Client: The target is the EIIB type-3 domain of the Staphylococcus aureus PTS system lactose-specific EIICB component.

Target sequence: QTNVLVLCAGGGTSGLLANALNKAAEEYHVPVKAAAGGYGAHMDIMKEYQLIILAPQVASNYEDIKQDTDRLGIKLAKTQGAEYIKLTRDGQAALDFVQQQFEN

Starting nanobody: EVQLLESGGGEVQPGGSLRLSCAASGFTVSTSIMSWYRQAPGKQREWVSIILANGVTNYAESVKGRFTISRDNAKNTLYLQMSSLRAEDTAVYYCARLATSKERLPPGGRRYYWGQGTLVTVKP

Predicted structure:
Amino acid sequence: QTNVLVLCAGGGTSGLLANALNKAAEEYHVPVKAAAGGYGAHMDIMKEYQLIILAPQVASNYEDIKQDTDRLGIKLAKTQGAEYIKLTRDGQAALDFVQQQFEN
Amino acid sequence: EVQLLESGGGEVQPGGSLRLSCAASGFTVSTSIMSWYRQAPGKQREWVSIILANGVTNYAESVKGRFTISRDNAKNTLYLQMSSLRAEDTAVYYCARLATSKERLPPGGRRYYWGQGTLVTVKP
Repeated sequence: QTNVLVLCAGGGTSGLLANALNKAAEEYHVPVKAAAGGYGAHMDIMKEYQLIILAPQVASNYEDIKQDTDRLGIKLAKTQGAEYIKLTRDGQAALDFVQQQFEN
Repeated sequence: EVQLLESGGGEVQPGGSLRLSCAASGFTVSTSIMSWYRQAPGKQREWVSIILANGVTNYAESVKGRFTISRDNAKNTLYLQMSSLRAEDTAVYYCARLATSKERLPPGGRRYYWGQGTLVTVKP
């Protein structure tokens, strides 16, 4: 199973993408499970995940987090505002986004 | 154009094994979400197995431990290895590729490209 963590600055927007991913994954039997979390609180739980997605509000922290994710072998992605909104409303787009992070 | 062609079906006795193949063209199997579905006579098409681009797999509970999904990237081919076959596995088996968000689907809102199917019959 591919575990995905969506990080935001607070206010719950990471829950929207996580919910969209989980709903689409269940519909299509895709072995992806997403969780939402706040930036900063992630430090203790990062090891449980194969991919971390930064919501736009925390995307500027990409380089700081990348040091940790590279060390732990965790994939890291960031999103921009319009892209993020689309992903929260189109679960198939969200699944495509997740799959793209594991392509080289 | 996306095309999927299944083969490897046939008749087999209970407890037997078969390997199904799905030759793909018009897209790359290793970067796609690929699935097997099946449809028994008089029943709705049901999901059997899925493989993600990163190689993670999942199976319907009814086939877990007996079926294995795999792919050969050099041949652009998806496989389903079936073992310990039972009469209830009798069905037409379909290879499927999940459409990406950038693809337009035909009317009806279906999100998969489908092959034409290959028949597996497990004799009573």

Consultant: Every binding outcome here comes from scoring a predicted structure, so both structures and outcomes are computed, not measured.

Client: Numbering each chain sequentially, the first mutant changes binder tyrosine 112 to phenylalanine, in CDR3. What happens?

Consultant: The starting design has no reliable placement, so Tyr112's contacts are unknown. Predicted affinity increases, and the mutation is kept. Phe112 rests against target Tyr28, suggesting useful ring packing.

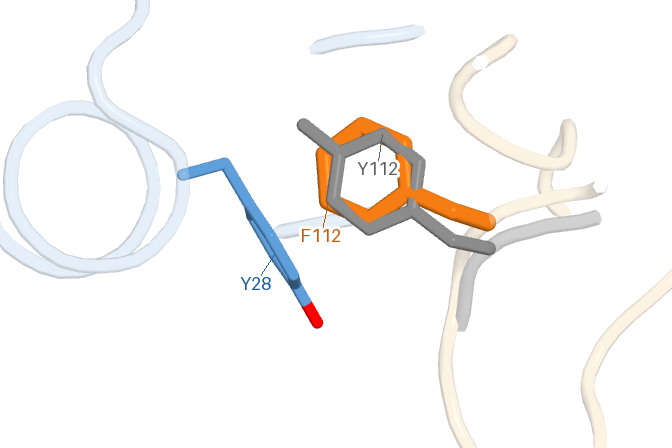
Tyrosine 112 to phenylalanine beside target Tyr28, with the old side chain gray, the new orange and the target blue. Only one of the repeated predictions is pictured each time, with dashes for its possible hydrogen bonds; the text follows the consensus of the predictions, so the two can differ.

Client: And alanine 99 to proline, in CDR3?

Consultant: Ala99 makes a backbone hydrogen bond to target Gln92. The mutation is computed to be unfavorable and is dropped. The binder loses its clear placement, perhaps because proline constrains the backbone and lacks an amide hydrogen.

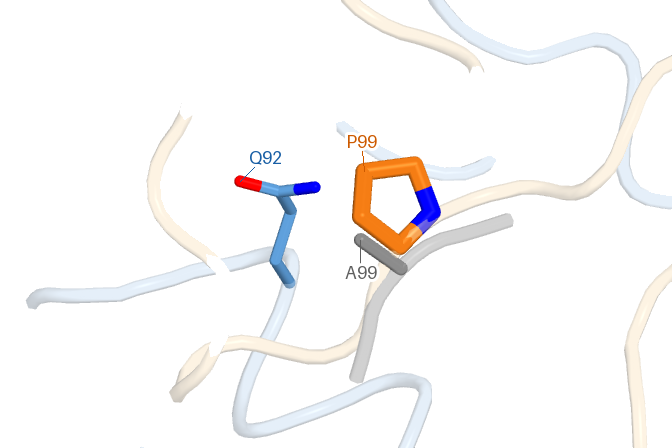
Alanine 99 to proline, near target Gln92.

Client: What about leucine 52 to alanine, alanine 53 to phenylalanine and asparagine 54 to glycine, in CDR2?

Consultant: Leu52 touches target Val30 and Pro31, and Ala53 meets Gln99. Asn54 hydrogen-bonds to target Thr2 and touches Phe102. A large predicted gain makes this the best design so far. Phe53 contacts target Thr2, Val30, Val32, Val98, Gln99 and Phe102, while Ala52 and Gly54 only graze the surface. The ring probably fills a hydrophobic pocket, though this mutant cannot separate the three contributions.

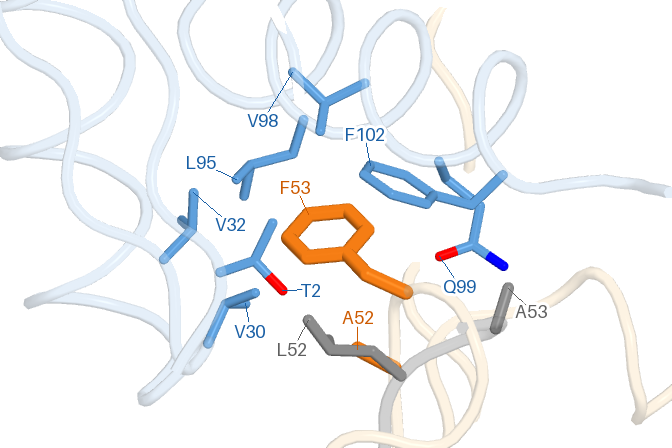
Alanine 53 to phenylalanine and leucine 52 to alanine, with target Val30, Val98 and Phe102.

Client: Serine 101 to alanine, in CDR3?

Consultant: Ser101 lies against target Ala93. Predicted affinity is higher, so alanine stays. It adds contact with target Gln92 and a backbone hydrogen bond to Asp96; shedding the hydroxyl may let the loop settle against this helix.

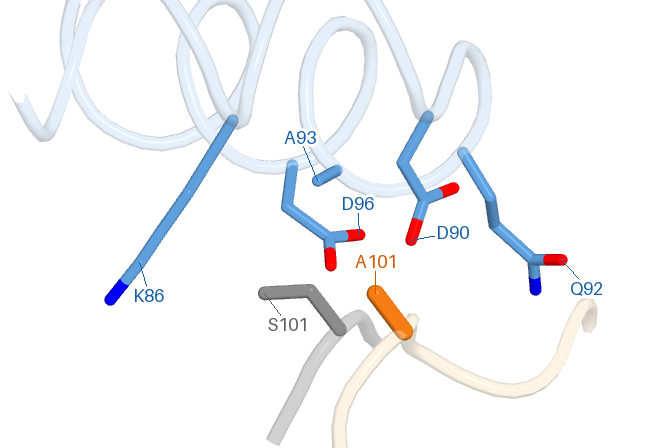
Serine 101 to alanine, with target Gln92, Ala93 and Asp96.

Client: How does serine 32 to aspartate fare, in CDR1?

Consultant: Ser32 just brushes target Gln99. The mutant is inferior by the score and is set aside. Aspartate brushes the same residue, and the mixed changes elsewhere offer no clear explanation.

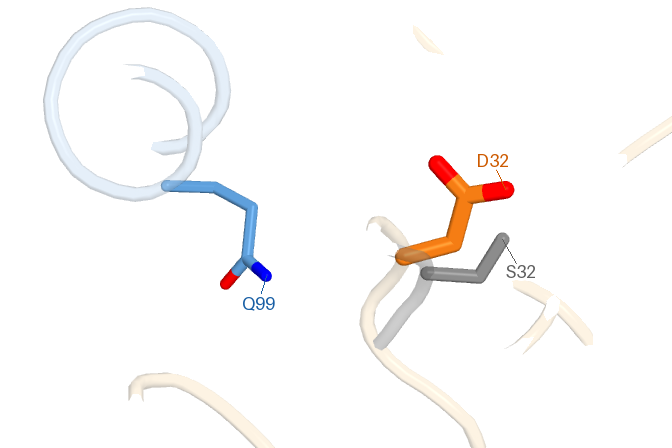
Serine 32 to aspartate, near target Gln99.

Client: And arginine 104 to asparagine, in CDR3?

Consultant: Arg104 forms a salt bridge with target Asp90 and a hydrogen bond with Gln92. Predicted affinity decreases, so arginine remains. The shorter, neutral asparagine finds no lasting contact, and binder Ala101 loses its bond to target Asp96; either could contribute.

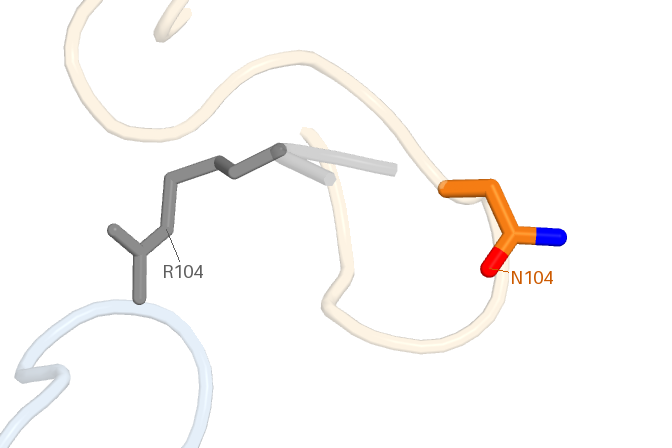
Arginine 104 to asparagine, with the old binder overlaid on the new pose and no target residue close enough to draw.

Client: What does alanine 101 to leucine do?

Consultant: Ala101 contacts target Gln92, Ala93 and Asp96. Predicted affinity is about the same, and alanine stays. Leucine keeps only the Ala93 contact, but new contacts from binder Ile33 and Asn58 may compensate.

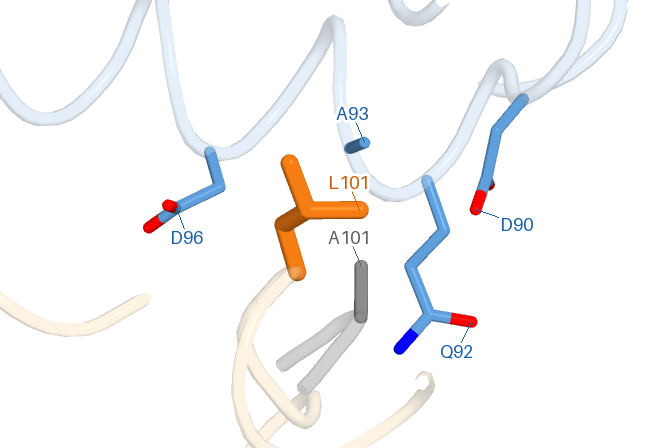
Alanine 101 to leucine, with target Gln92, Ala93 and Asp96.

Client: Valine 56 to methionine, in CDR2?

Consultant: Val56 sits against target Gln1 and Pro31. The score hardly moves, so valine is retained. Methionine touches only Gln1, while binder Ile33 gains target Val30, possibly an even trade.

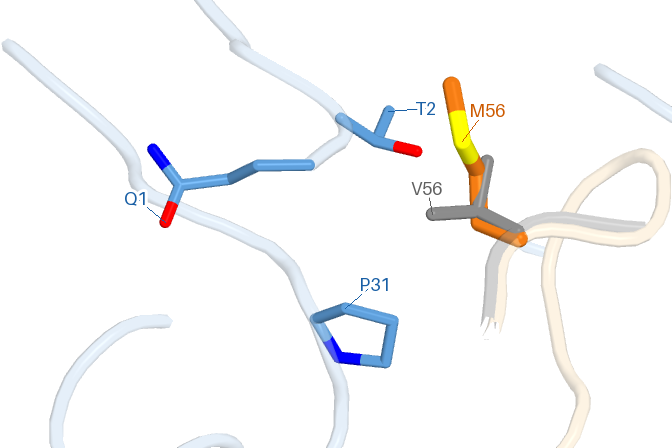
Valine 56 to methionine, with target Gln1, Thr2 and Pro31.

Client: What of phenylalanine 53 to alanine, glycine 54 to asparagine and alanine 101 to serine?

Consultant: Phe53 occupies the pocket, now including target Leu95. Gly54 grazes target Phe102, and Ala101 meets Gln92, Ala93 and Asp96. The result is a predicted loss, and none is kept. Asn54 and Ser101 add hydrogen bonds to target Thr2 and Asp96 respectively, but Ala53 reaches only Gln99. Those bonds apparently cannot replace a buried ring.

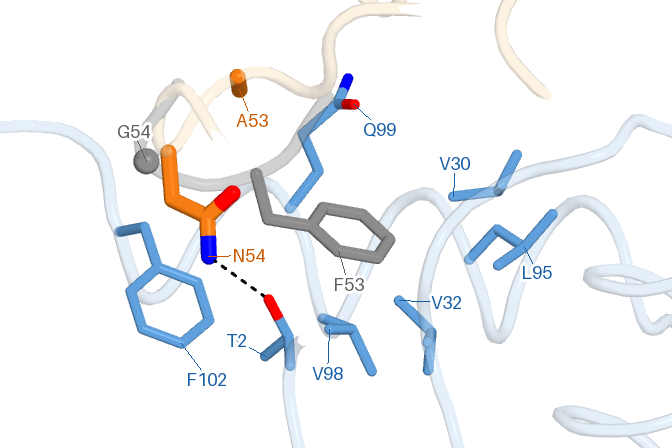
Phenylalanine 53 to alanine and glycine 54 to asparagine, with target Thr2, Gln99 and Phe102.

Client: Glycine 54 to phenylalanine and asparagine 58 to leucine in CDR2, with threonine 100 to asparagine in CDR3?

Consultant: Gly54 skims target Phe102, Asn58 touches Pro31, and Thr100 touches Asp96. Predicted affinity is far lower, and all three are discarded. With no dependable placement, contacts cannot reveal which mutation is responsible.

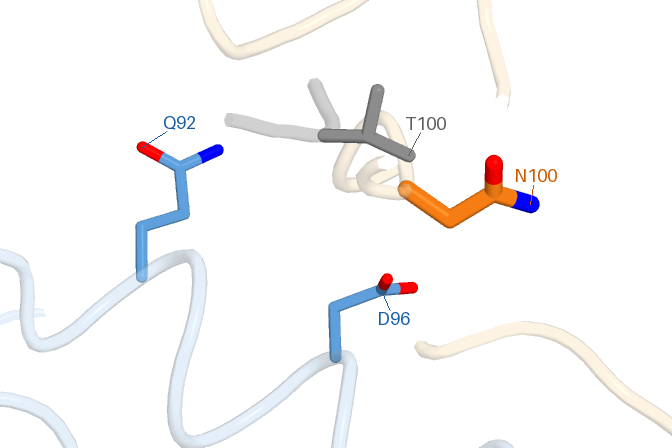
Threonine 100 to asparagine, with target Gln92 and Asp96.

Client: And isoleucine 33 to valine in CDR1, with alanine 52 to leucine and phenylalanine 53 to alanine?

Consultant: Ile33 lightly touches target Val30, Leu95 and Gln99, Ala52 meets Pro31, and Phe53 fills the pocket. This combination is computed to be strongly unfavorable and is dropped. Val33 contacts target Gln99, and Leu52 covers Val30, Pro31 and Gln99, but Ala53 scarcely reaches the target. The vacated pocket is again the likely cost.

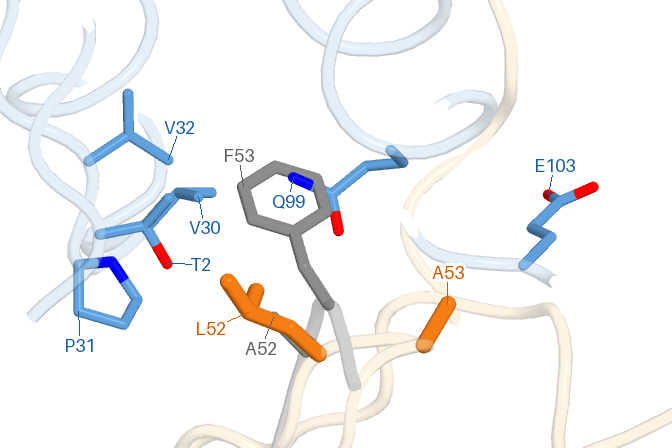
Phenylalanine 53 to alanine and alanine 52 to leucine near target Val30, Pro31 and Gln99, with the old binder overlaid on the new pose.

Client: How about glycine 54 to leucine, with glycine 109 to aspartate and arginine 111 to lysine in CDR3?

Consultant: Gly54 grazes target Phe102, Gly109 has no stable contact, and Arg111 forms a salt bridge with target Glu27. Predicted affinity increases slightly, and all three carry forward. Leu54 lies against target Gln50 and Phe102, Lys111 makes a backbone hydrogen bond to target Gln92, and Asp109 stays free. Leucine's added packing may help, but its effect is not isolated.

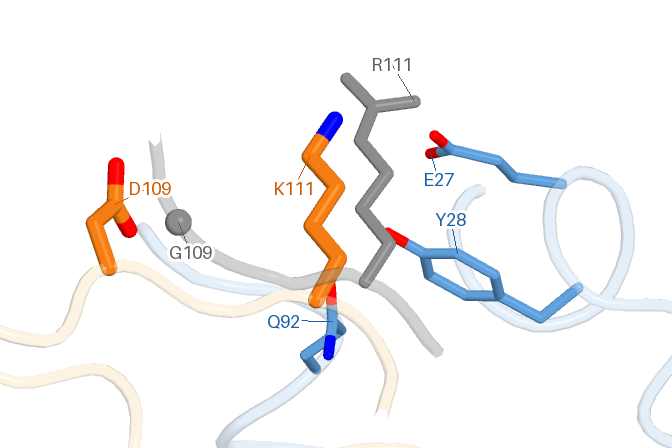
Arginine 111 to lysine and glycine 109 to aspartate, with target Glu27, Tyr28 and Gln92.

Client: Leucine 105 to proline, glycine 108 to proline and phenylalanine 112 to tyrosine, all in CDR3?

Consultant: Only Phe112 steadily touches the target, at Tyr28. The mutant is slightly superior by the score and becomes the best design so far. Tyr112 keeps that contact, so either ring can serve. Binder Arg110 gains a backbone hydrogen bond to target Gln92, while Arg104 loses its salt bridge. Neither proline holds a target contact, but they may stiffen the loop.

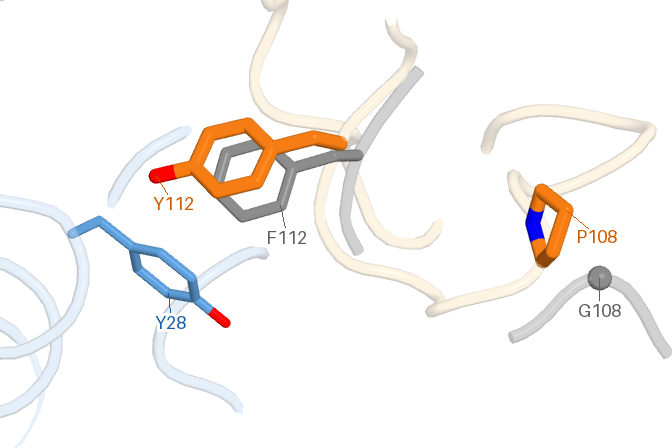
Phenylalanine 112 to tyrosine and glycine 108 to proline, with target Tyr28.

Client: What does threonine 100 to tyrosine do?

Consultant: Thr100 rests on target Asp96. Predicted affinity is essentially unchanged, and threonine stays. Tyrosine touches the same residue, so its extra bulk seems to add little, although binder Ala101 gains contacts.

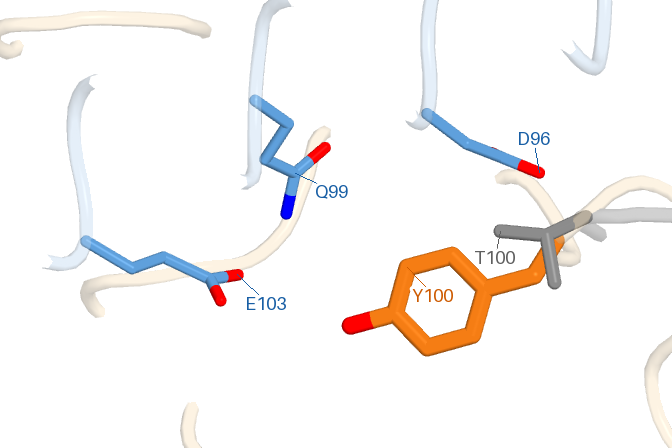
Threonine 100 to tyrosine, with target Asp96, Gln99 and Glu103.

Client: And alanine 52 to tyrosine, leucine 54 to tyrosine and threonine 100 to tyrosine?

Consultant: Ala52 touches target Pro31, Leu54 meets Gln50 and Phe102, and Thr100 meets Asp96. The predicted loss is large, and the mutant is rejected. It cannot be placed reliably. Since Tyr100 alone is tolerated, crowding on either side of binder Phe53 is a plausible cause.

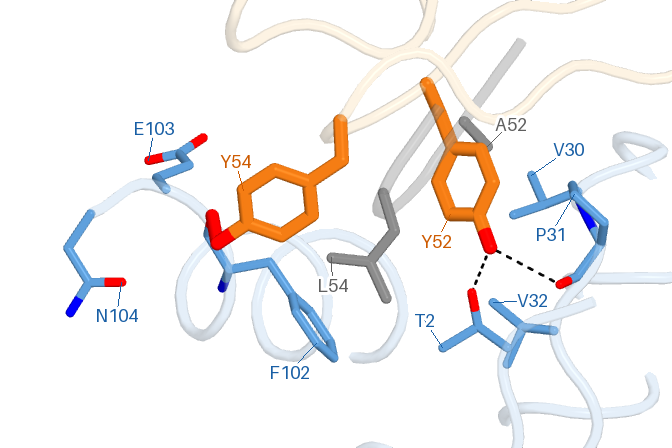
Alanine 52 to tyrosine and leucine 54 to tyrosine, with target Val30, Pro31 and Phe102.

Client: Which design is best overall?

Consultant: The one that introduces Pro105 and Pro108. Its predicted affinity is far higher than the starting design's, and its interface is confidently modelled.

Final sequence: EVQLLESGGGEVQPGGSLRLSCAASGFTVSTSIMSWYRQAPGKQREWVSIIAFLGVTNYAESVKGRFTISRDNAKNTLYLQMSSLRAEDTAVYYCARLATAKERPPPPDRKYYWGQGTLVTVKP

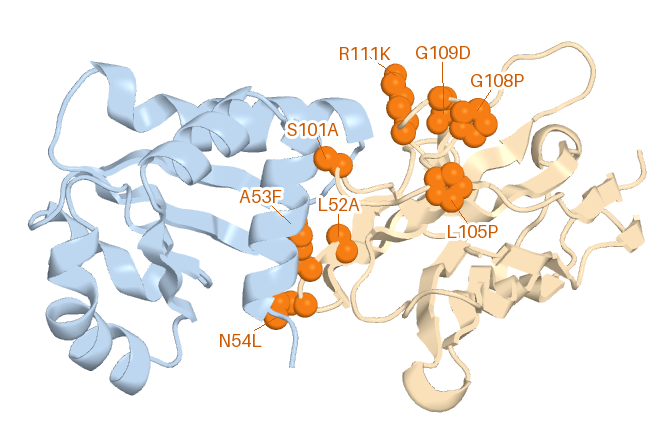
The final complex, with the target pale blue, the binder pale orange and side chains that differ from the start as orange spheres.

Client: So what does this target want from a binder?

Consultant: The predictions favor phenylalanine at binder position 53, in the hydrophobic pocket lined by target Val30, Val32, Leu95, Val98 and Phe102, flanked by a small alanine at 52 and leucine or glycine at 54. In CDR3, they favor an aromatic ring at 112 against target Tyr28, alanine over serine at 101, and backbone hydrogen bonds to target Gln92. Arginine is preferred to asparagine at 104, though its salt bridge appears dispensable.

They disfavor proline at binder position 99, aspartate at 32, and the combinations that shrink 53 to alanine or put more aromatic rings beside it.